# A minibinder against a COX assembly mitochondrial protein

The binder covers a largely helical surface of a COX assembly mitochondrial protein from Pentapetalae. Leucine, isoleucine, valine and alanine form hydrophobic patches there, interspersed with histidines, arginines and other polar residues.

Target sequence: MDARGCERLHRALIECHRRVPSDLARASACRHLNSALAQCLVSEVCPDESEAVRSLCASGGTDLKRSQCRQAQLDLSVCLASHQRD

Starting binder, 78 residues: MDIIDLLFKKADEVKDKKTSEKIKEKIRELADSRHNPEIFQEILIDIVTELYEASGGKPLYELFKKAYLYYIKMLLQQ

A model of the two together, with the target as the first chain:
């Protein structure tokens, strides 16, 4: 998905936030857009690290898979930090 | 520049003083919620929505992207 796809998800999330009352329902009602946007943004900035997290953290599993999932998450956080130091 | 500082800067650019102060109050709440990613995320989206509306619908995508990636980084480091 290109950068315009993530921007469209951003706009959809804003619209969802406007339509839904701000209380208890909003976080749940807009959650799918929020998750889709989060995935889109990390894939745009750190594609390899994002794919590793998705692949290694997709299912419950062995202790090895949980360890690999955690390492992938840390690798993604390091990549994200490098883009935050502008 | 810290993401909180960027949000205050954008709130200062809002012409309607009452709207600007409302947004700044939410930014202070955002700063106080750094220990709770769920609350942080909800307040962040609310702030960006208010800024979007106050700017006449101008997309603040790059600001939102920076803030949201900061939030995801915090979440992953727990």
């Amino acid at each position: 998905m290109d950068a315009r796809g993530c921007e469209r998800l951003h706009r959809a999330l804003i619209e969802c936030h406007r339509r839904v009352p701000s209380d208890l329902a909003r976080a749940s009602a807009c959650r799918h857009l929020n998750s889709a946007l989060a995935q889109c943004l990390v894939s745009e900035v750190c594609p390899d690290e994002s794919e590793a997290v998705r692949s290694l953290c997709a299912s419950g599993g062995t202790d090895l898979k949980r360890s690999q999932c955690r390492q992938a998450q840390l690798d993604l956080s390091v990549c994200l930090a490098s883009h935050q130091r502008d | 520049m810290d993401i909180i500082d960027l949000l205050f800067k954008k709130a200062d650019e809002v012409k309607d003083k009452k709207t600007s102060e409302k947004i700044k109050e939410k930014i202070r709440e955002l700063a106080d919620s750094r220990h709770n990613p769920e609350i942080f995320q909800e307040i962040l989206i609310d702030i960006v929505t208010e800024l979007y509306e106050a700017s006449g619908g101008k997309p603040l995508y790059e600001l939102f992207k920076k803030a949201y990636l900061y939030y995801i980084k915090m979440l992953l480091q727990q």

All structures and binding effects are model predictions, so experiments could show something different.

Binder helix 3 lies against target L13, I14, H17 and R18, while helix 4 runs from target C6 past L41 to L80. Target residues are always labelled as such; all others belong to the binder. Each variant is made from and compared with the current lead, initially the starting design.

## Helix 4 and its neighbours on helix 3

Variant 1 combines E42D and L76V. E42 grazes target H17 and A27; L76 rests against target Q73, L76 and S77, its backbone hydrogen-bonded to target R70. Following these edits, the binder is predicted to bind less tightly. No reliable placement emerges, though valine may be too short for this patch.

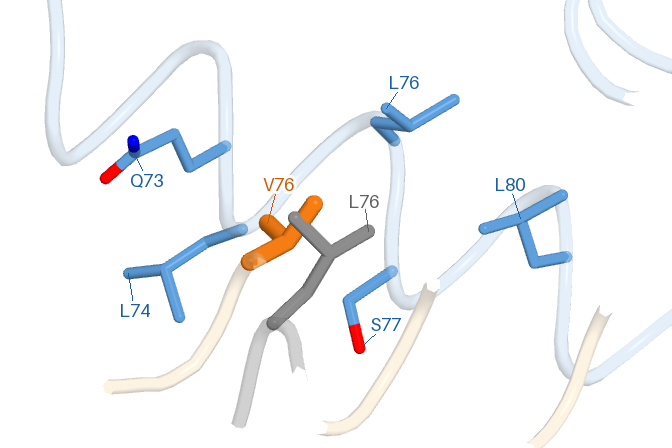
L76V near target Q73, L76 and S77, with the old side chain gray, the new one orange and target residues blue. Each close-up shows one of several predicted models, with close polar atoms joined by dashes; the text goes by what most predictions agree on, which may be fewer bonds.

Variant 2 carries Y61R, I72M, L76D and Q77L. Y61 lies against target C6, E7, H10 and L41, I72 against target A38, V42 and L80, and L76 and Q77 near target S77. Introducing these edits gives a steep decline in predicted binding. The bound arrangement is uncertain; placing charges at packing positions is a plausible cause.

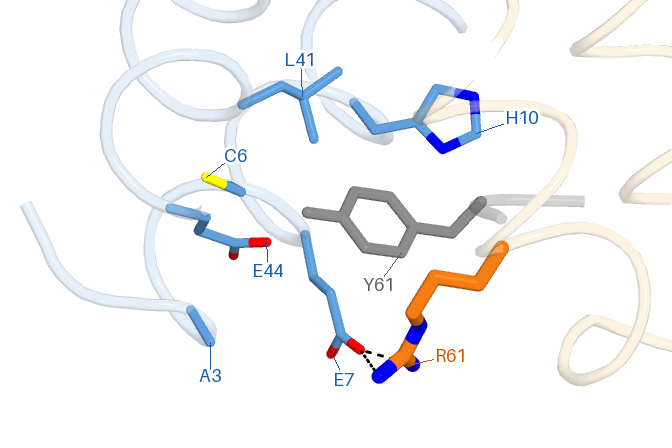
Y61R beside target C6, E7, H10 and L41.

Variant 3 contains D46N, Y61A, F64L and Q77V. D46 forms a salt bridge with target R26, both aromatic rings meet target H10, and Q77 is peripheral. The predicted outcome for target engagement is a loss. The complex cannot be modelled reliably, but removing the rings and the charge probably costs packing and attraction.

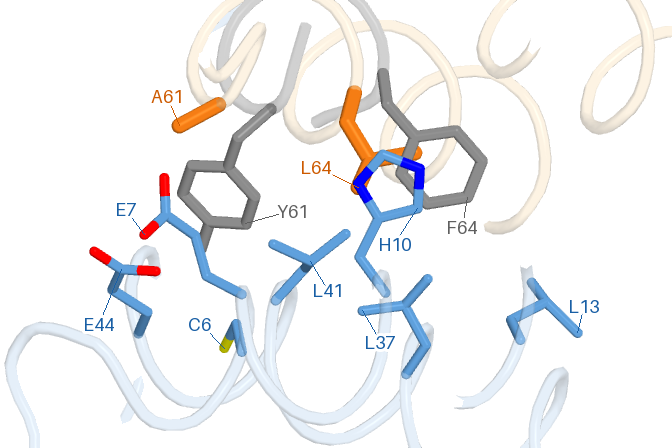
Y61A and F64L near target H10, L37 and L41.

Variant 4 brings E42P, L60I, Y61R and Y68E. E42 and L60 scarcely reach the target, both tyrosines touch target L41, and Y68 hydrogen-bonds to target N34. Applied together, the edits are predicted to be detrimental. No dependable geometry results; proline may disturb helix 3, and charged residues may replace the rings poorly.

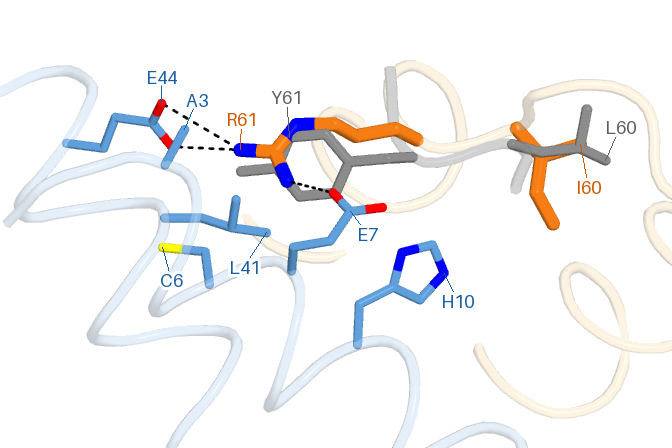
Y61R and L60I near target E7, H10 and E44.

Variant 5 combines E53D, L69A, Y70T and L76F. E53 pairs with target R18, L69 covers target L41, V42 and V45, Y70 skims target Q84, and L76 meets target Q73. The computed binding call is weaker than the current lead. The new contacts are unresolved, although shortening E53 and L69 could withdraw them from their partners.

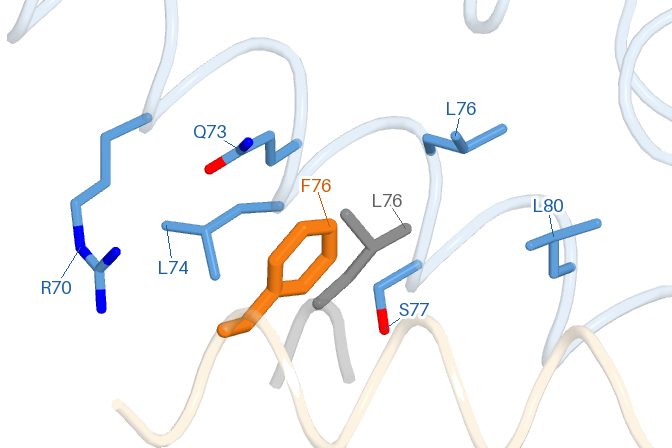
L76F beside target Q73, L76 and S77.

Variant 6 pairs V48H with L60I, at positions that only brush target H10 and, for V48, target I14. Following these edits, the binder is expected to bind about as tightly as the current lead, which is retained. H48 grazes target I14 and I60 has no stable partner, suggesting tolerant positions, even though Y61 and Q78 lose some contacts.

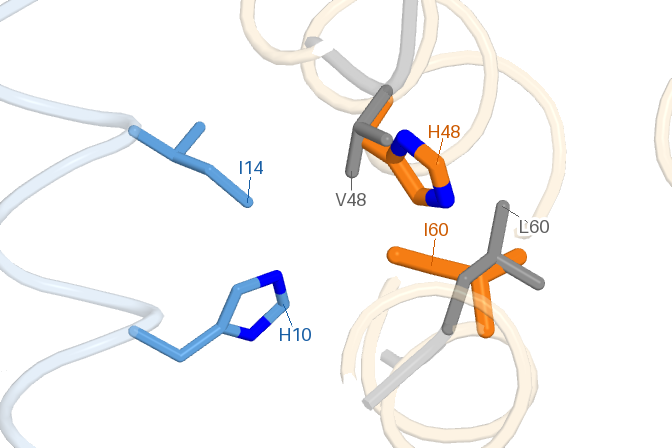
V48H and L60I near target H10 and I14.

Variant 7 carries D46L, F64R, L69I and L76Y. The old residues contact, respectively, target R26, L37, V42 and Q73, among others. Introducing the set gives a decline in predicted binding. The binder's position is uncertain, but leucine cannot keep the salt bridge, and arginine probably suits the phenylalanine site poorly.

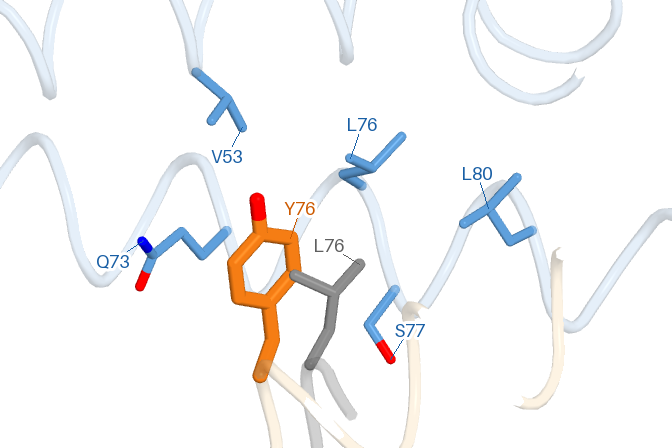
L76Y near target Q73, L76 and L80.

## The patches around target I14 and L80

Variant 8 contains E42D, V48F, T49V and K73I. The first three positions touch the target only lightly, while K73 lies on target L80 and A81. The predicted outcome is an improvement, and this variant becomes the current lead. D42 forms a salt bridge with target R26, V49 packs against target I14, and Y52 gains a hydrogen bond to target H10. F48 stays marginal, and I73 keeps lysine's nonpolar partners. Better charge pairing and hydrophobic matching may both contribute.

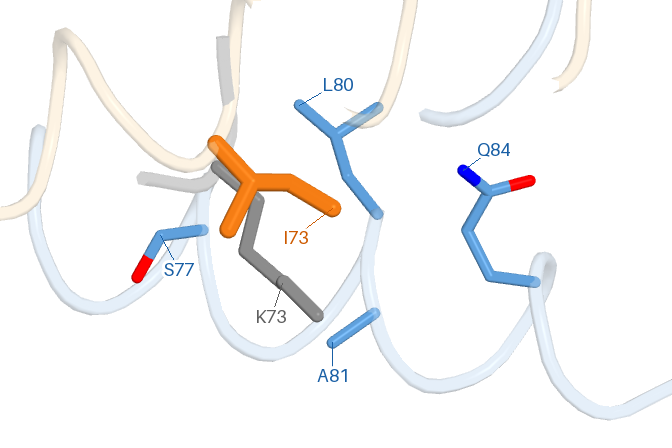
K73I beside target L80 and A81.

Variant 9 brings Y61T, Y68W, I73A and L76I. Y61 covers target C6, E7 and H10, Y68 spans target N34 to L41, I73 meets target L80, and L76 meets target S77. Applied to the current lead, these edits are predicted to be strongly detrimental. Without a trustworthy structure, lost packing at positions 61 and 73 is only one possible explanation.

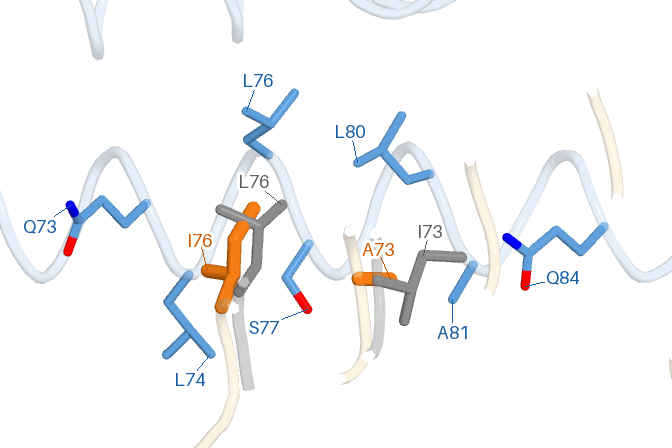
L76I and I73A near target S77, L80 and A81.

Variant 10 pairs Y61V with L76Y, replacing the ring on target C6, E7 and H10 and the leucine on target Q73, L76 and S77. Following these edits, the binder is predicted to bind far less tightly. V61 merely grazes target E7, and Y76 loses target S77, suggesting that both ends of helix 4 loosen.

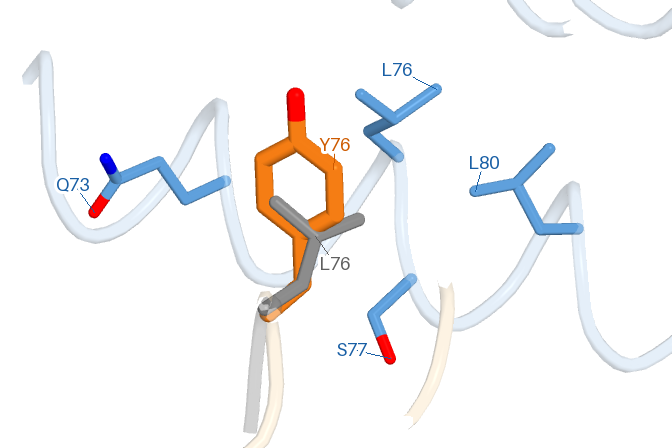
L76Y beside target Q73, L76 and S77.

Variant 11 combines I45V and L76I. I45 sits on target L13, I14 and H17, and L76 on target Q73, L76 and S77. Introducing the pair improves predicted binding, and both edits pass into the current lead. Each new side chain keeps the same partners, so the contacts do not explain the gain.

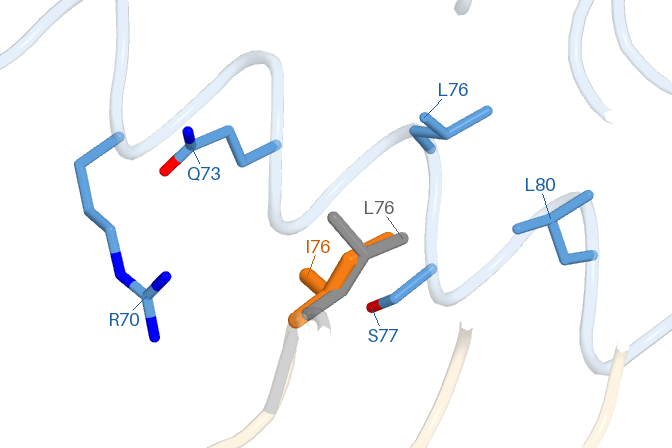
L76I among target R70, Q73, L76 and S77.

Variant 12 carries V45W and E53G. V45 occupies the patch at target I14, and E53 forms a salt bridge with target R18. The modelled outcome for engagement is a loss. W45 additionally reaches target H10 and L37, but the salt bridge disappears, as do hydrogen bonds from D46 and Y52 to the target's histidines. The bulky indole may displace its neighbours, and glycine may weaken the helix.

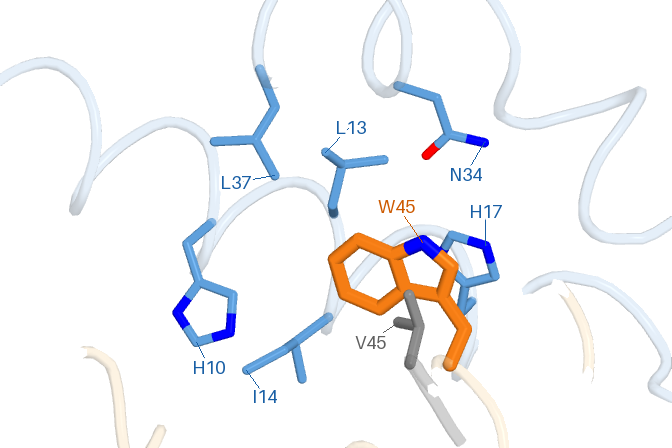
V45W among target H10, L13, I14, H17 and L37.

Variant 13 contains Y70I and the reversion I76L. Y70 skims target Q84, while I76 contacts target Q73, L76 and S77. Applied together, the edits are predicted to be beneficial, and the variant becomes the current lead. Both positions keep their partners. Elsewhere, Y52 reaches target R11, I72 reaches target L80, and K66 regains a hydrogen bond to the backbone of target Q84, so the binder may settle more favorably.

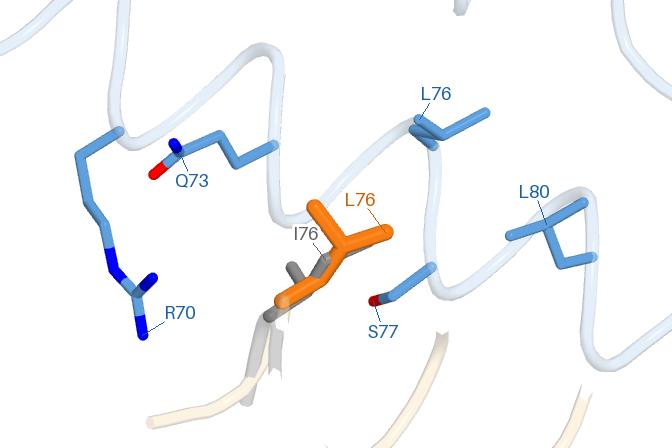
I76L beside target Q73, L76 and S77.

## The surface around target H10, R26 and N34

Variant 14 pairs V45L with Y68T. V45 touches target L13, I14 and H17; Y68 hydrogen-bonds to target N34 and covers target L37, A38 and L41. The computed binding call is weaker than the current lead. T68 retains only target L41, and both L45 and V49 lack their former packing with target I14. Either loss could matter.

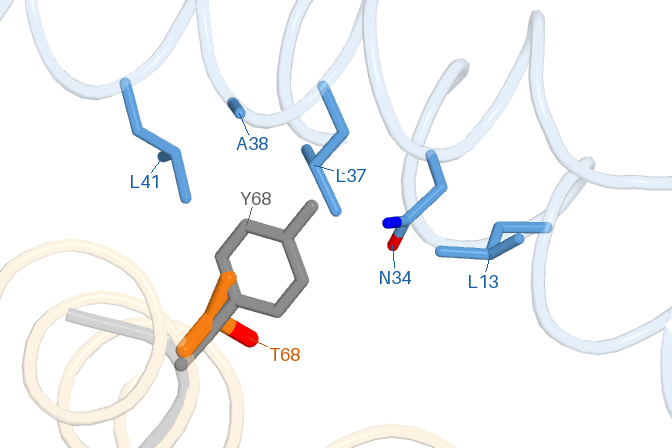
Y68T near target N34, L37, A38 and L41.

Variant 15 brings Y52D, E53Y, Y61F and L69F. Y52 covers target H10, R11 and I14, E53 now only grazes target R18, Y61 meets target C6, E7 and H10, and L69 touches target Q84. Following these edits, the binder is expected to bind less tightly. F61 preserves the ring's contacts, F69 adds packing, and Y53 remains marginal. D52 pairs with target R11 and R18 but approaches the like-charged target E15, possibly a poor trade for aromatic packing.

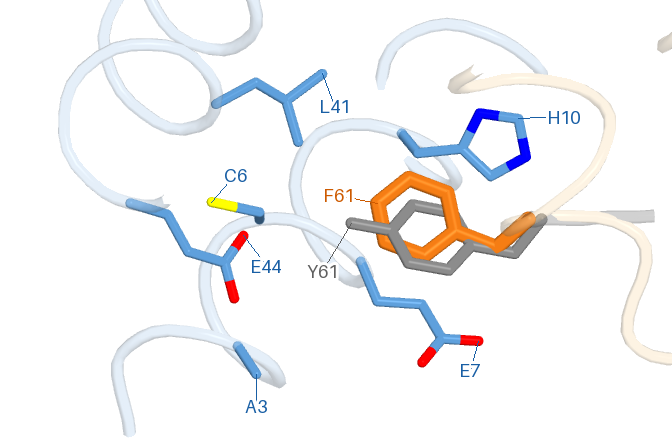
Y61F beside target C6, E7 and H10.

Variant 16 combines D42W, F48Y, Y52H and I72N. D42 pairs with target R26, F48 skims target I14, Y52 hydrogen-bonds to target H10, and I72 sits among target A38, V42 and L80. Introducing these edits gives a large decline in predicted binding. W42 exchanges the salt bridge for packing against target D23 and A27, H52 keeps only target I14, and N72 only target V42. A new hydrogen bond from Y48 to target H10 apparently cannot compensate.

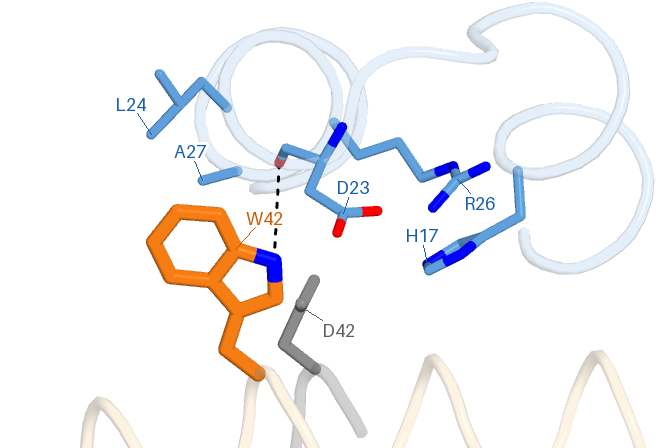
D42W near target D23, R26 and A27.

## The whole interface

Variant 13 is the best design overall, with far better predicted binding than the start. It carries E42D, I45V, V48F, T49V, Y70I and K73I.

Final sequence: MDIIDLLFKKADEVKDKKTSEKIKEKIRELADSRHNPEIFQDILVDIFVELYEASGGKPLYELFKKAYLIYIIMLLQQ

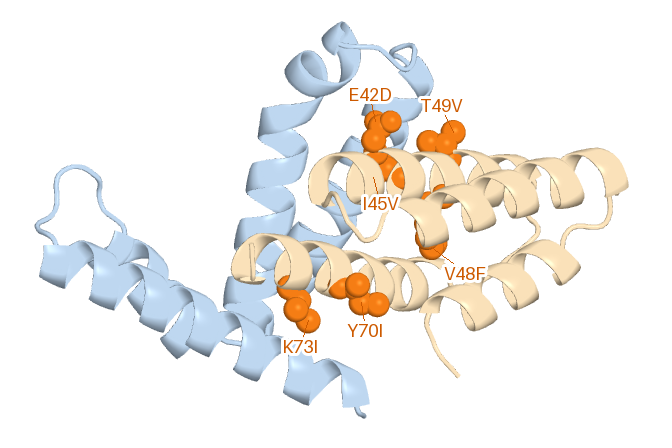
The final complex, with the target pale blue, the binder pale orange and side chains that differ from the start as orange spheres.

Because edits always come in groups, preferences at single positions are inferences. On helix 3, the predictions favor aspartates at 42 and 46 facing target R26, compact valines at 45 and 49 over target I14, and tyrosine at 52 beside target H10. On helix 4, they favor aromatic rings at 61 and 64, a tyrosine at 68 that both packs and hydrogen-bonds to target N34, isoleucines at 72 and 73 against target L80, and leucine or isoleucine at 76. They disfavor shrinking the contacting aromatics, enlarging position 45, removing the acids near target R26, and placing charged or small polar side chains on the hydrophobic patches.